# Mutations in a minibinder directed at VapC9

The target was VapC9, an archaeal member of the VapC family of PIN-domain proteins. The site combined the end of a helix with several strands and the loops near the C-terminus.

Target sequence: MQTVVLDTNALLMPFEIKMNLDLELKGLLGDFRCVVPGPLIGELKHLDHKYAKAALQLARKYDIVQTTRSGDDAVIDVAIATNGYILTNDKKLRVAARKQQIPLIFLRSSTHLILEPAD

Starting binder, a helical design of 94 residues: SEARRRKMLEIADVMERTLRRSFAEMGKDPKLARDLREDVYLYLRRYEQAAGYSEEEINRRLDEFERRLAGARTLEEGRRVLDEFLREARRLAQ

The predicted pose of the binder on its target:
């Protein structure tokens, strides 16, 4: 079973591009579970975005993993703790994940997900 | 070990499926050729860990792939170029 850690933009993505996230991840990974760092729930509650409410509902469907840091650090910390992939479209977070040898999933061509294994 | 080898093959299969999707999107919109090149780079770098590919060798293989793909006159011909490229890359990693 593969663990996928979602950041805020990953939770918005299925609504922005009308993607069935679970179907895409099933095709990519087979058996998987999605997790959301706890601090991102508060971030979503206060986010001024047309899909923030839908993203929050999606996040609450998944497992919430508590952690002490916030933002990108929370995503990194949870990925390490769960030995998971990070799904993110944020270039800064992808760079940080590579430095920690954390495998990545990200959106390509606004249509499909790409898997980048750790080195 | 057998478990490590099995995992590597599973990851390679996933990456090849996503490369075929990237190719299909490029066929619809040729401006996506840079994205396809980047996706092929990620695939070849996978083999760097296993087979010791140099950065120069990766770039040479990328250039060859692009040359062969540019010669394809149909989507079907392009798919065969991609399939042949993927088989060669996997064989060389053994």
């Amino acid at each position: 079973m593969q663990t996928v850690v979602l950041d805020t933009n990953a939770l918005l993505m299925p609504f922005e591009i009308k993607m069935n996230l679970d179907l895409e991840l099933k095709g990519l990974l087979g058996d998987f579970r999605c997790v959301v760092p706890g601090p991102l729930i508060g971030e979503l509650k206060h986010l001024d975005h047309k899909y923030a409410k839908a993203a929050l509902q999606l996040a609450r469907k998944y497992d919430i993993v508590q952690t002490t840091r916030s933002g990108d650090d929370a995503v990194i910390d949870v990925a390490i703790a769960t030995n998971g992939y990070i799904l993110t479209n944020d270039k800064k977070l992808r760079v940080a994940a590579r430095k920690q040898q954390i495998p990545l999933i990200f959106l390509r061509s606004s249509t499909h997900l790409i898997l980048e294994p750790a080195d | 070990s057998e478990a490590r080898r099995r995992k590597m093959l599973e990851i390679a299969d996933v990456m090849e499926r996503t490369l075929r999707r990237s190719f299909a999107e490029m066929g619809k919109d040729p401006k996506l050729a840079r994205d396809l090149r980047e996706d092929v780079y990620l695939y070849l770098r996978r083999y760097e860990q296993a087979a010791g590919y140099s950065e120069e060798e990766i770039n040479r293989r990328l250039d060859e792939f692009e040359r062969r793909l540019a010669g394809a006159r149909t989507l079907e011909e392009g798919r065969r170029v991609l399939d042949e490229f993927l088989r060669e890359a996997r064989r060389l990693a053994q």

All structures and binding effects described here were predicted by computation, and none was measured.

In the starting model, binder helix 1 laid Val14 against target Leu28 and Leu115, and Ile11 and Met15 against target Pro117. Its Arg21 formed a salt bridge with target Glu24. On binder helix 2, Asp35, Glu38 and Asp39 paired with target Arg108, while Leu42, Arg45 and Arg46 met the target's C-terminal stretch. Each mutant was made from, and compared with, the best design up to that point, called the reference.

## Helix 2 and the target's C-terminal segment

The D35Q and Q49K mutations seemed to hurt predicted binding badly. Binder Asp35 had rested against target Arg108 in a salt bridge, which neutral glutamine cannot form, while binder Gln49 had only grazed target Asp119. The mutant could not be placed reliably on the target. Loss of the charge pair was a plausible cause, but its effect was not separated from that of Q49K.

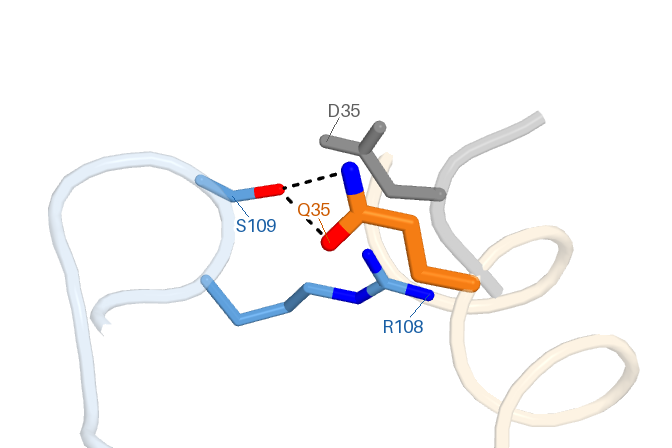
D35Q is shown near target Arg108 and Ser109, with the old side chain in gray, the new one in orange and target residues in blue. These views use one predicted model apiece and draw its polar contacts as dashes; the discussion ignores those that don't recur across predictions.

The computed verdict on K7T with Q49K was sharply reduced binding. Binder Lys7 and Gln49 had made only glancing contact with target Gln2 and Asp119, respectively, which did not explain why the mutant lacked a dependable binding mode. Q49K was shared with the previous mutant and therefore suspect, though it was not tested alone.

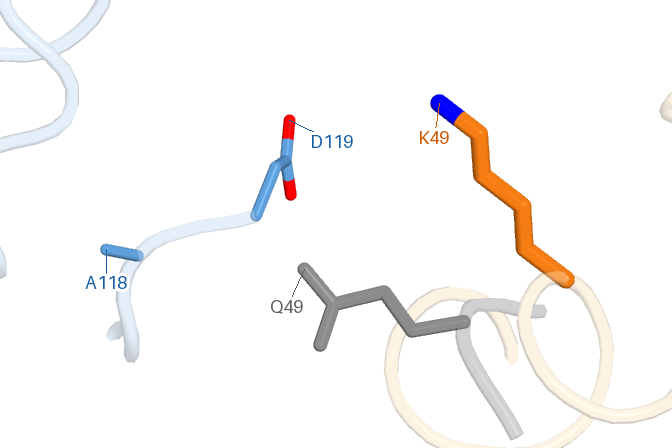
Q49K is shown near target Ala118 and Asp119, with the mutant laid onto the reference pose.

The modelled interaction of the R46L and Y47L mutant gained strength over the reference. Binder Leu46 lay against target Pro117 as arginine had, and position 47 made no lasting target contact in either form. Binder Ile11 left target Pro117, and binder Leu32 left target Ser109. Leucine may have suited the nonpolar proline ring by covering it without bringing a charge, although Y47L could also have contributed. Both mutations were carried forward.

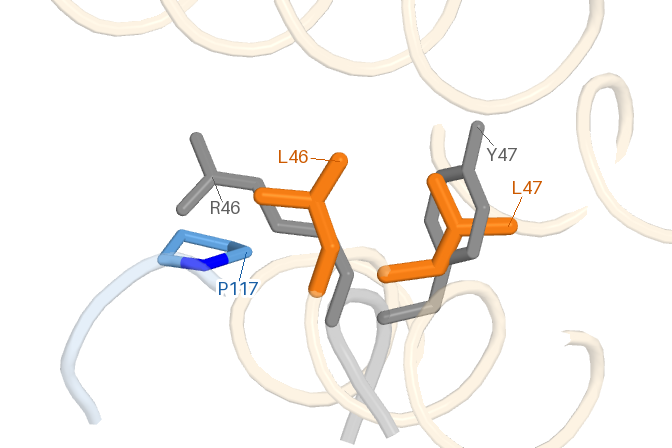
R46L and Y47L are shown with target Pro117.

With L42V, binding was expected to decrease steeply relative to the reference. Binder Leu42 had packed against target Phe106 and Glu116, and no well-defined complex emerged with valine. Valine is shorter and branches next to the backbone, so it probably could not reach the same surface, and it is also less favorable in a helix.

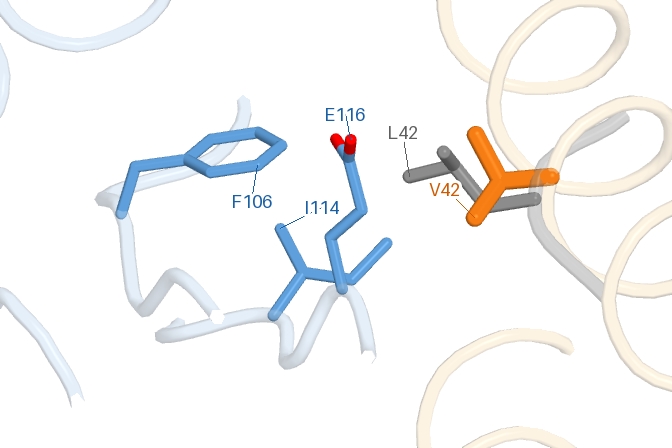
L42V is shown with target Phe106, Ile114 and Glu116.

For E38K with E66M, predicted affinity was classed as improved. Binder Glu38 had formed a salt bridge with target Arg108, whereas Lys38 scarcely reached that residue. Position 66, on binder helix 3, had no steady contact before or after. Binder Ile11 regained target Pro117, and binder Asp39 lost its packing against target Ile114. The Glu38 bridge was evidently dispensable, perhaps because Asp35 and Asp39 already served the same arginine, but the contacts did not clearly explain the gain. This mutant became the reference.

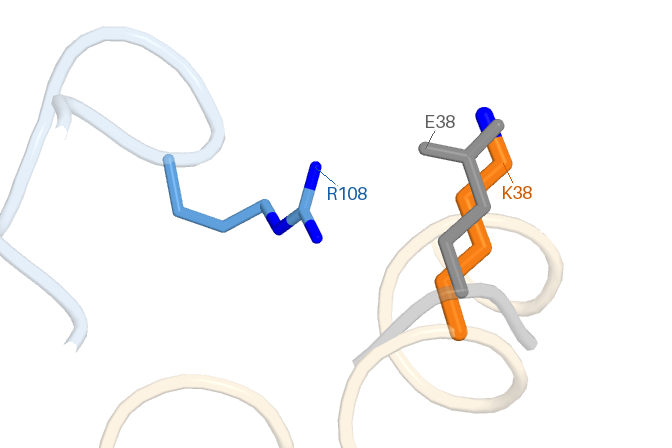
E38K is shown beside target Arg108.

## Helix 1 and the neighboring acidic patch

Predicted binding by the S22F and E25Q mutant trailed far behind that of the reference. Binder Ser22 had hydrogen-bonded to target His112, and binder Glu25 had leaned on target Thr111. Neither replacement held a contact, and the binder shifted. Its new contacts included Glu10 with target Tyr85 and Leu32 with target His112, but its Met15 left target Pro117, and its Arg17 and Arg21 lost hydrogen bonds to the target backbone. Phenylalanine lacks serine's hydroxyl and may have been too bulky for the original arrangement.

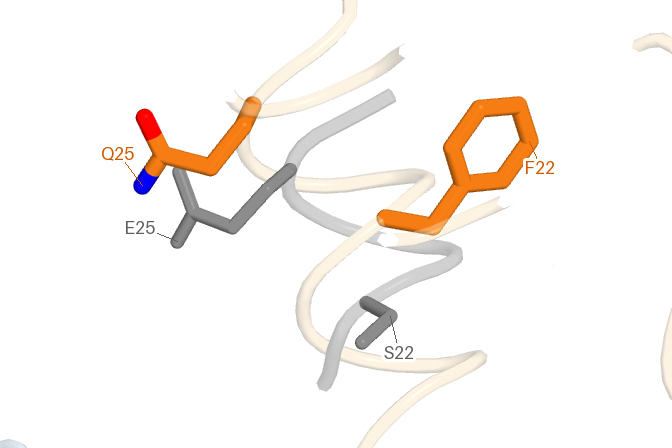
S22F and E25Q are shown with the old binder laid onto the new pose and no target residue near enough to draw.

The V14I and S22Y mutations appeared to do severe harm to computed binding. Binder Val14 had touched target Leu28, and binder Ser22 had bonded to target His112, but the mutant had no trustworthy placement. Both side chains grew, so crowding at either site was possible. This result and the previous one argued against an aromatic ring at position 22, without isolating it.

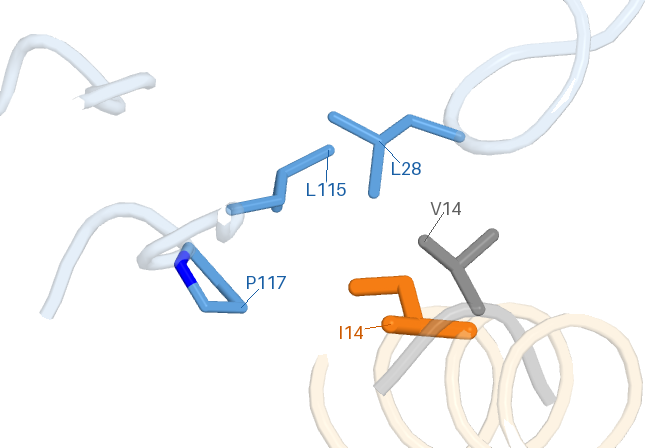
V14I is shown with target Leu28, Leu115 and Pro117.

The verdict on M15L with D39E was a large fall in predicted binding. Binder Met15 had covered target Pro117, and binder Asp39 had formed a salt bridge with target Arg108. Although both mutations preserved chemical class, the model no longer settled on a complex. Side-chain length or shape therefore seemed to matter at one or both positions.

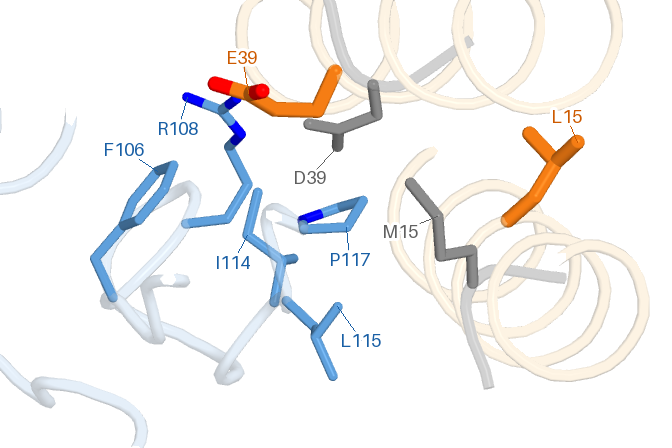
M15L and D39E are shown near target Phe106, Arg108, Ile114, Leu115 and Pro117, with the mutant laid onto the reference pose.

The modelled interaction of the R17V mutant lost much strength against the reference. Binder Arg17 had hydrogen-bonded to the backbone of target Gly27, near the end of a helix, where exposed carbonyls commonly accept such bonds. The mutant's position on the target was uncertain. Valine has neither arginine's reach nor a side-chain donor, which probably contributed to the loss.

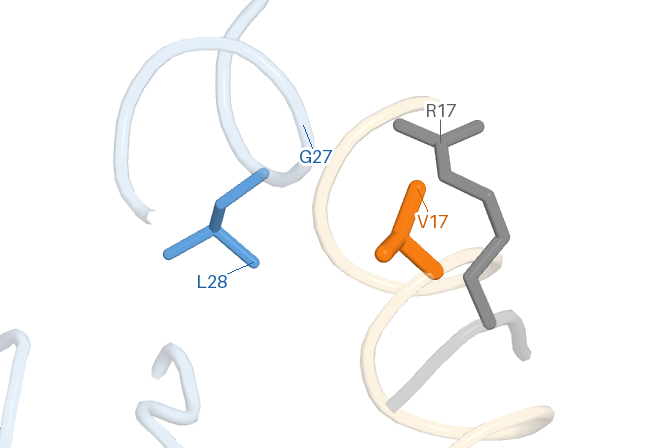
R17V is shown with target Gly27 and Leu28.

Once T18Q and V40A were introduced, binding was expected to increase relative to the reference. Binder Thr18 had packed against target Ile114. Gln18 kept that contact, extended to target Leu115 and hydrogen-bonded to its backbone, while binder position 40 made no stable contact in either form.

The binder also moved. Its Lys7 bonded to the backbone of target Asn83, its Val14 reached target Leu29, and its Met15 reached target Leu115. In exchange, binder Arg17, Arg21 and Ser22 gave up hydrogen bonds to target Gly27, Thr111 and His112, respectively. The longer amide may have anchored helix 1 to the target strand, though a contribution from V40A could not be excluded. Both mutations entered the reference.

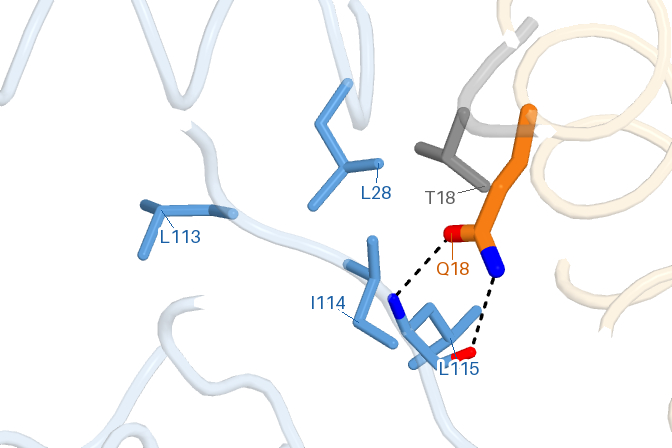
T18Q is shown with target Leu28, Leu113, Ile114 and Leu115.

For K7V with E10N, computed affinity was heavily compromised. Valine could not reproduce the hydrogen bond from binder Lys7 to the backbone of target Asn83, and no reliable complex was obtained. Binder Glu10 had only brushed target Gln2, making K7V the more obvious suspect, but both replacements also favor helices less than the residues they replaced.

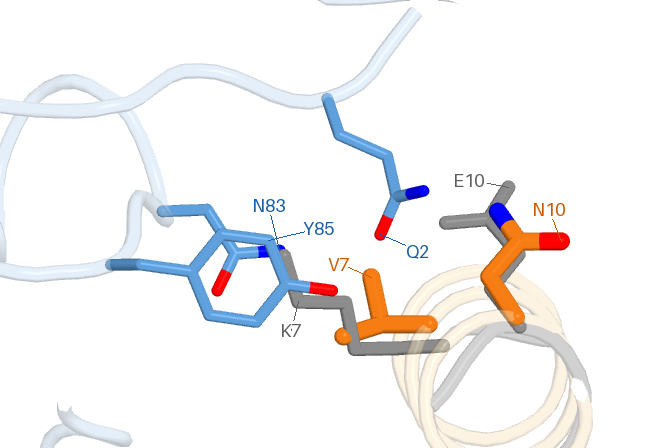
K7V and E10N are shown near target Gln2, Asn83 and Tyr85, with the mutant laid onto the reference pose.

Modelled binding by the M15V and D35V mutant fell far short of the reference. Binder Met15 had spanned target Leu115 and Pro117, and binder Asp35 had paired with target Arg108. The mutant found no clear placement. A shortened nonpolar contact, a lost salt bridge or both could have been responsible.

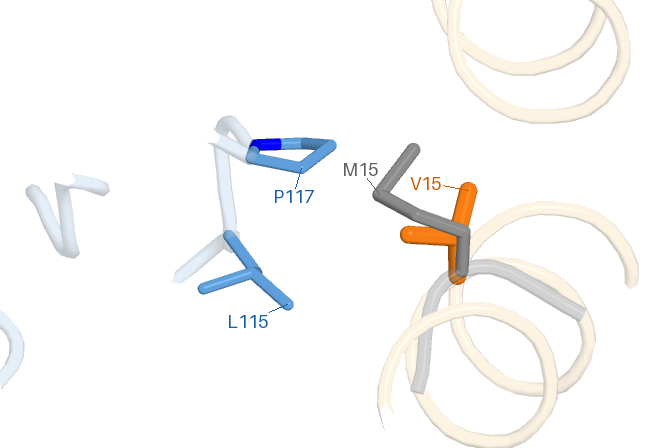
M15V is shown with target Leu115 and Pro117.

## The surfaces around target Pro117 and Leu28

The L42R and L46R mutations seemed to weaken predicted binding greatly. Binder Leu42 had lain against target Glu116 and Pro117, with binder Leu46 also on the proline. The mutant's binding mode was unresolved, even though target Glu116 and Asp119 offered opposite charges nearby. This patch apparently rewarded nonpolar packing more than added positive charge.

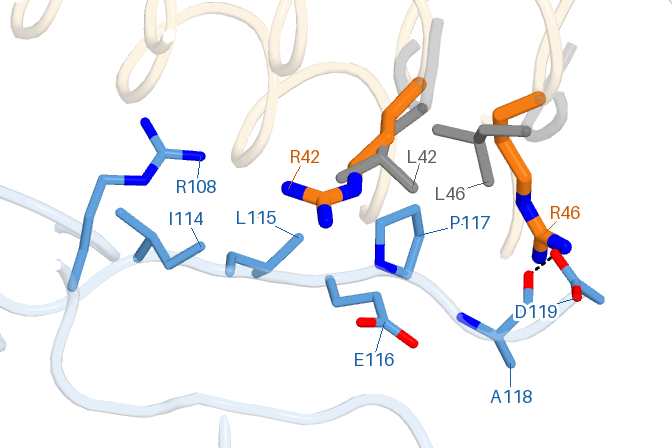
L42R and L46R are shown with target Arg108 and the stretch from Ile114 to Asp119.

The predicted verdict on Q18T with L46Y was much weaker binding. Binder Thr18 retained target Ile114 but lost both the packing and the backbone hydrogen bond at target Leu115. Binder Tyr46 traded packing on target Pro117 for a bond to its backbone, and also bonded to and lay against target Asp119. The binder shifted, recovering earlier contacts at target Thr111 and His112, while its Lys7 left target Asn83 and its Val14 left target Leu28 and Leu29. This partial reversal supported an anchoring role for Gln18, although L46Y may have shared in the loss.

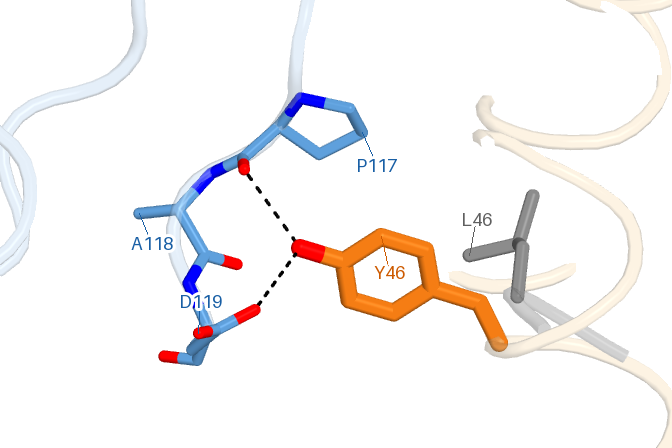
L46Y is shown near target Pro117, Ala118 and Asp119, with the old binder laid onto the new pose.

The computed interaction of the R17Y and D35E mutant was far weaker than that of the reference. Binder Arg17 had by then been hydrogen-bonding to the backbone of target Leu28 and Leu29, whereas Tyr17 only rested on target Gly27 and Leu28. Binder Glu35 preserved the salt bridge with target Arg108, but binder Ile11 and Leu46 both lost target Pro117. The missing backbone bonds may have been costly, or either new side chain may have disturbed the fit farther away.

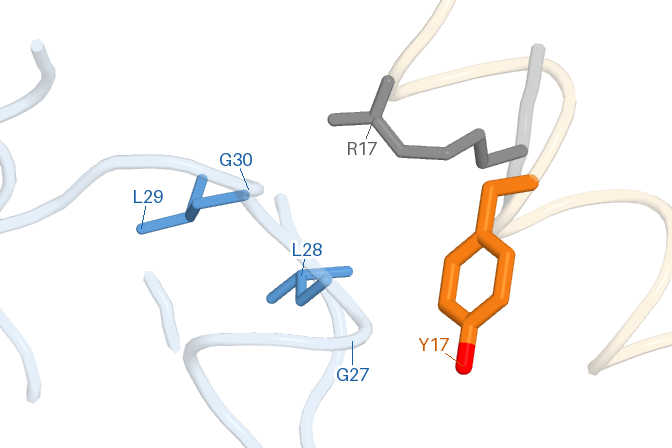
R17Y is shown with target Gly27, Leu28, Leu29 and Gly30.

With L42W, binding was expected to decrease relative to the reference. Binder Trp42 still packed against target Glu116 and Pro117, but binder Ile11 lost its contact with that proline. The penalty was smaller than for L42V on an earlier reference. The large ring probably supplied enough reach, at the cost of unsettling the packing nearby.

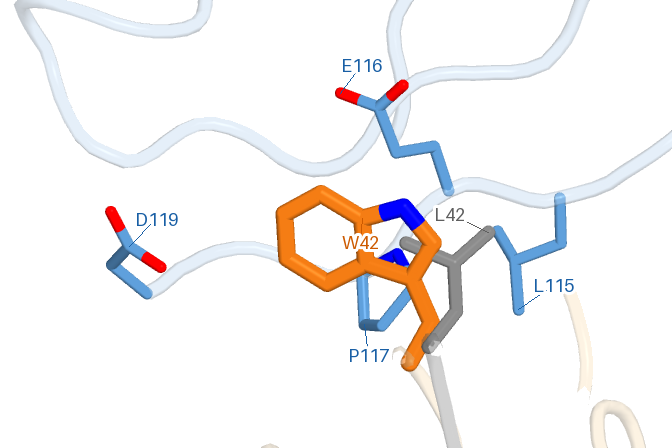
L42W is shown with target Leu115, Glu116, Pro117 and Asp119.

For V14A, predicted affinity was classed as improved. Binder Val14 had contacted target Leu28, Leu29 and Leu115, while Ala14 touched only Leu29. Binder Arg17 also lost its bond to the backbone of target Leu29, so the contacts alone did not explain the gain. Alanine may have eased a tight fit or stabilized helix 1, consistent with the poor result for the mutant containing the larger Ile14. V14A was retained.

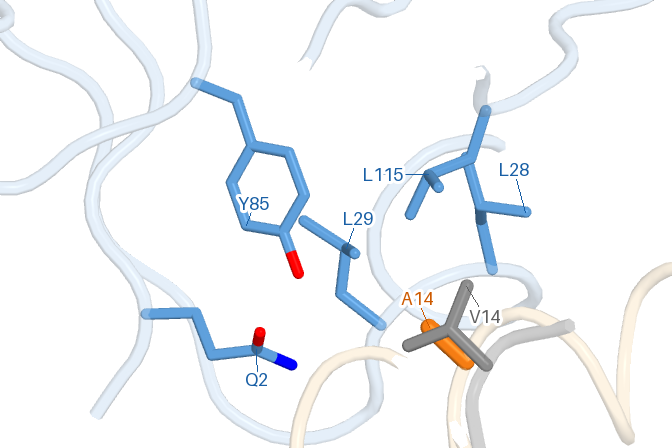
V14A is shown with target Gln2, Leu28, Leu29, Tyr85 and Leu115.

## The whole interface

The best design carried V14A, T18Q, E38K, V40A, R46L, Y47L and E66M. Its interface was modelled with confidence, and it was predicted to bind far better than the starting design.

Final sequence: SEARRRKMLEIADAMERQLRRSFAEMGKDPKLARDLRKDAYLYLRLLEQAAGYSEEEINRRLDEFMRRLAGARTLEEGRRVLDEFLREARRLAQ

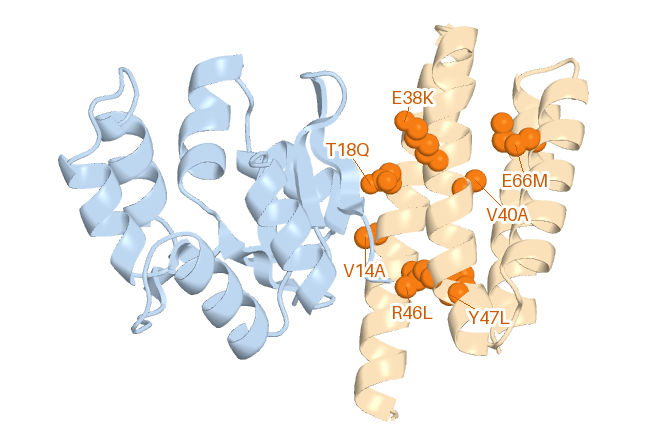
The final complex is shown with the target in pale blue, the binder in pale orange and side chains that differ from the start as orange spheres.

The predictions favored a binder that surrounded target Pro117 with nonpolar side chains, supplied by Ile11, Met15, Leu42 and Leu46. Single mutations gave the clearest preferences: leucine over valine or tryptophan at binder position 42, and alanine over valine at position 14.

Around this core, the favored design used long polar side chains to reach the target backbone, with binder Gln18 bonding to target Leu115 and binder Lys7 to target Asn83. Binder Asp35 and Asp39 paired with target Arg108, assisted by a hydrogen bond from binder Ser22, and binder Arg21 paired with target Glu24. An acid at binder position 38 was unnecessary. Arginine was preferred to valine at position 17 when tested, although it was not among the final contacts.

On the less certain evidence of paired mutations, the predictions argued against aromatic residues at binder position 22, arginines at 42 and 46, lysine at 49, and replacement of Lys7, Met15, Gln18, Asp35 or Asp39.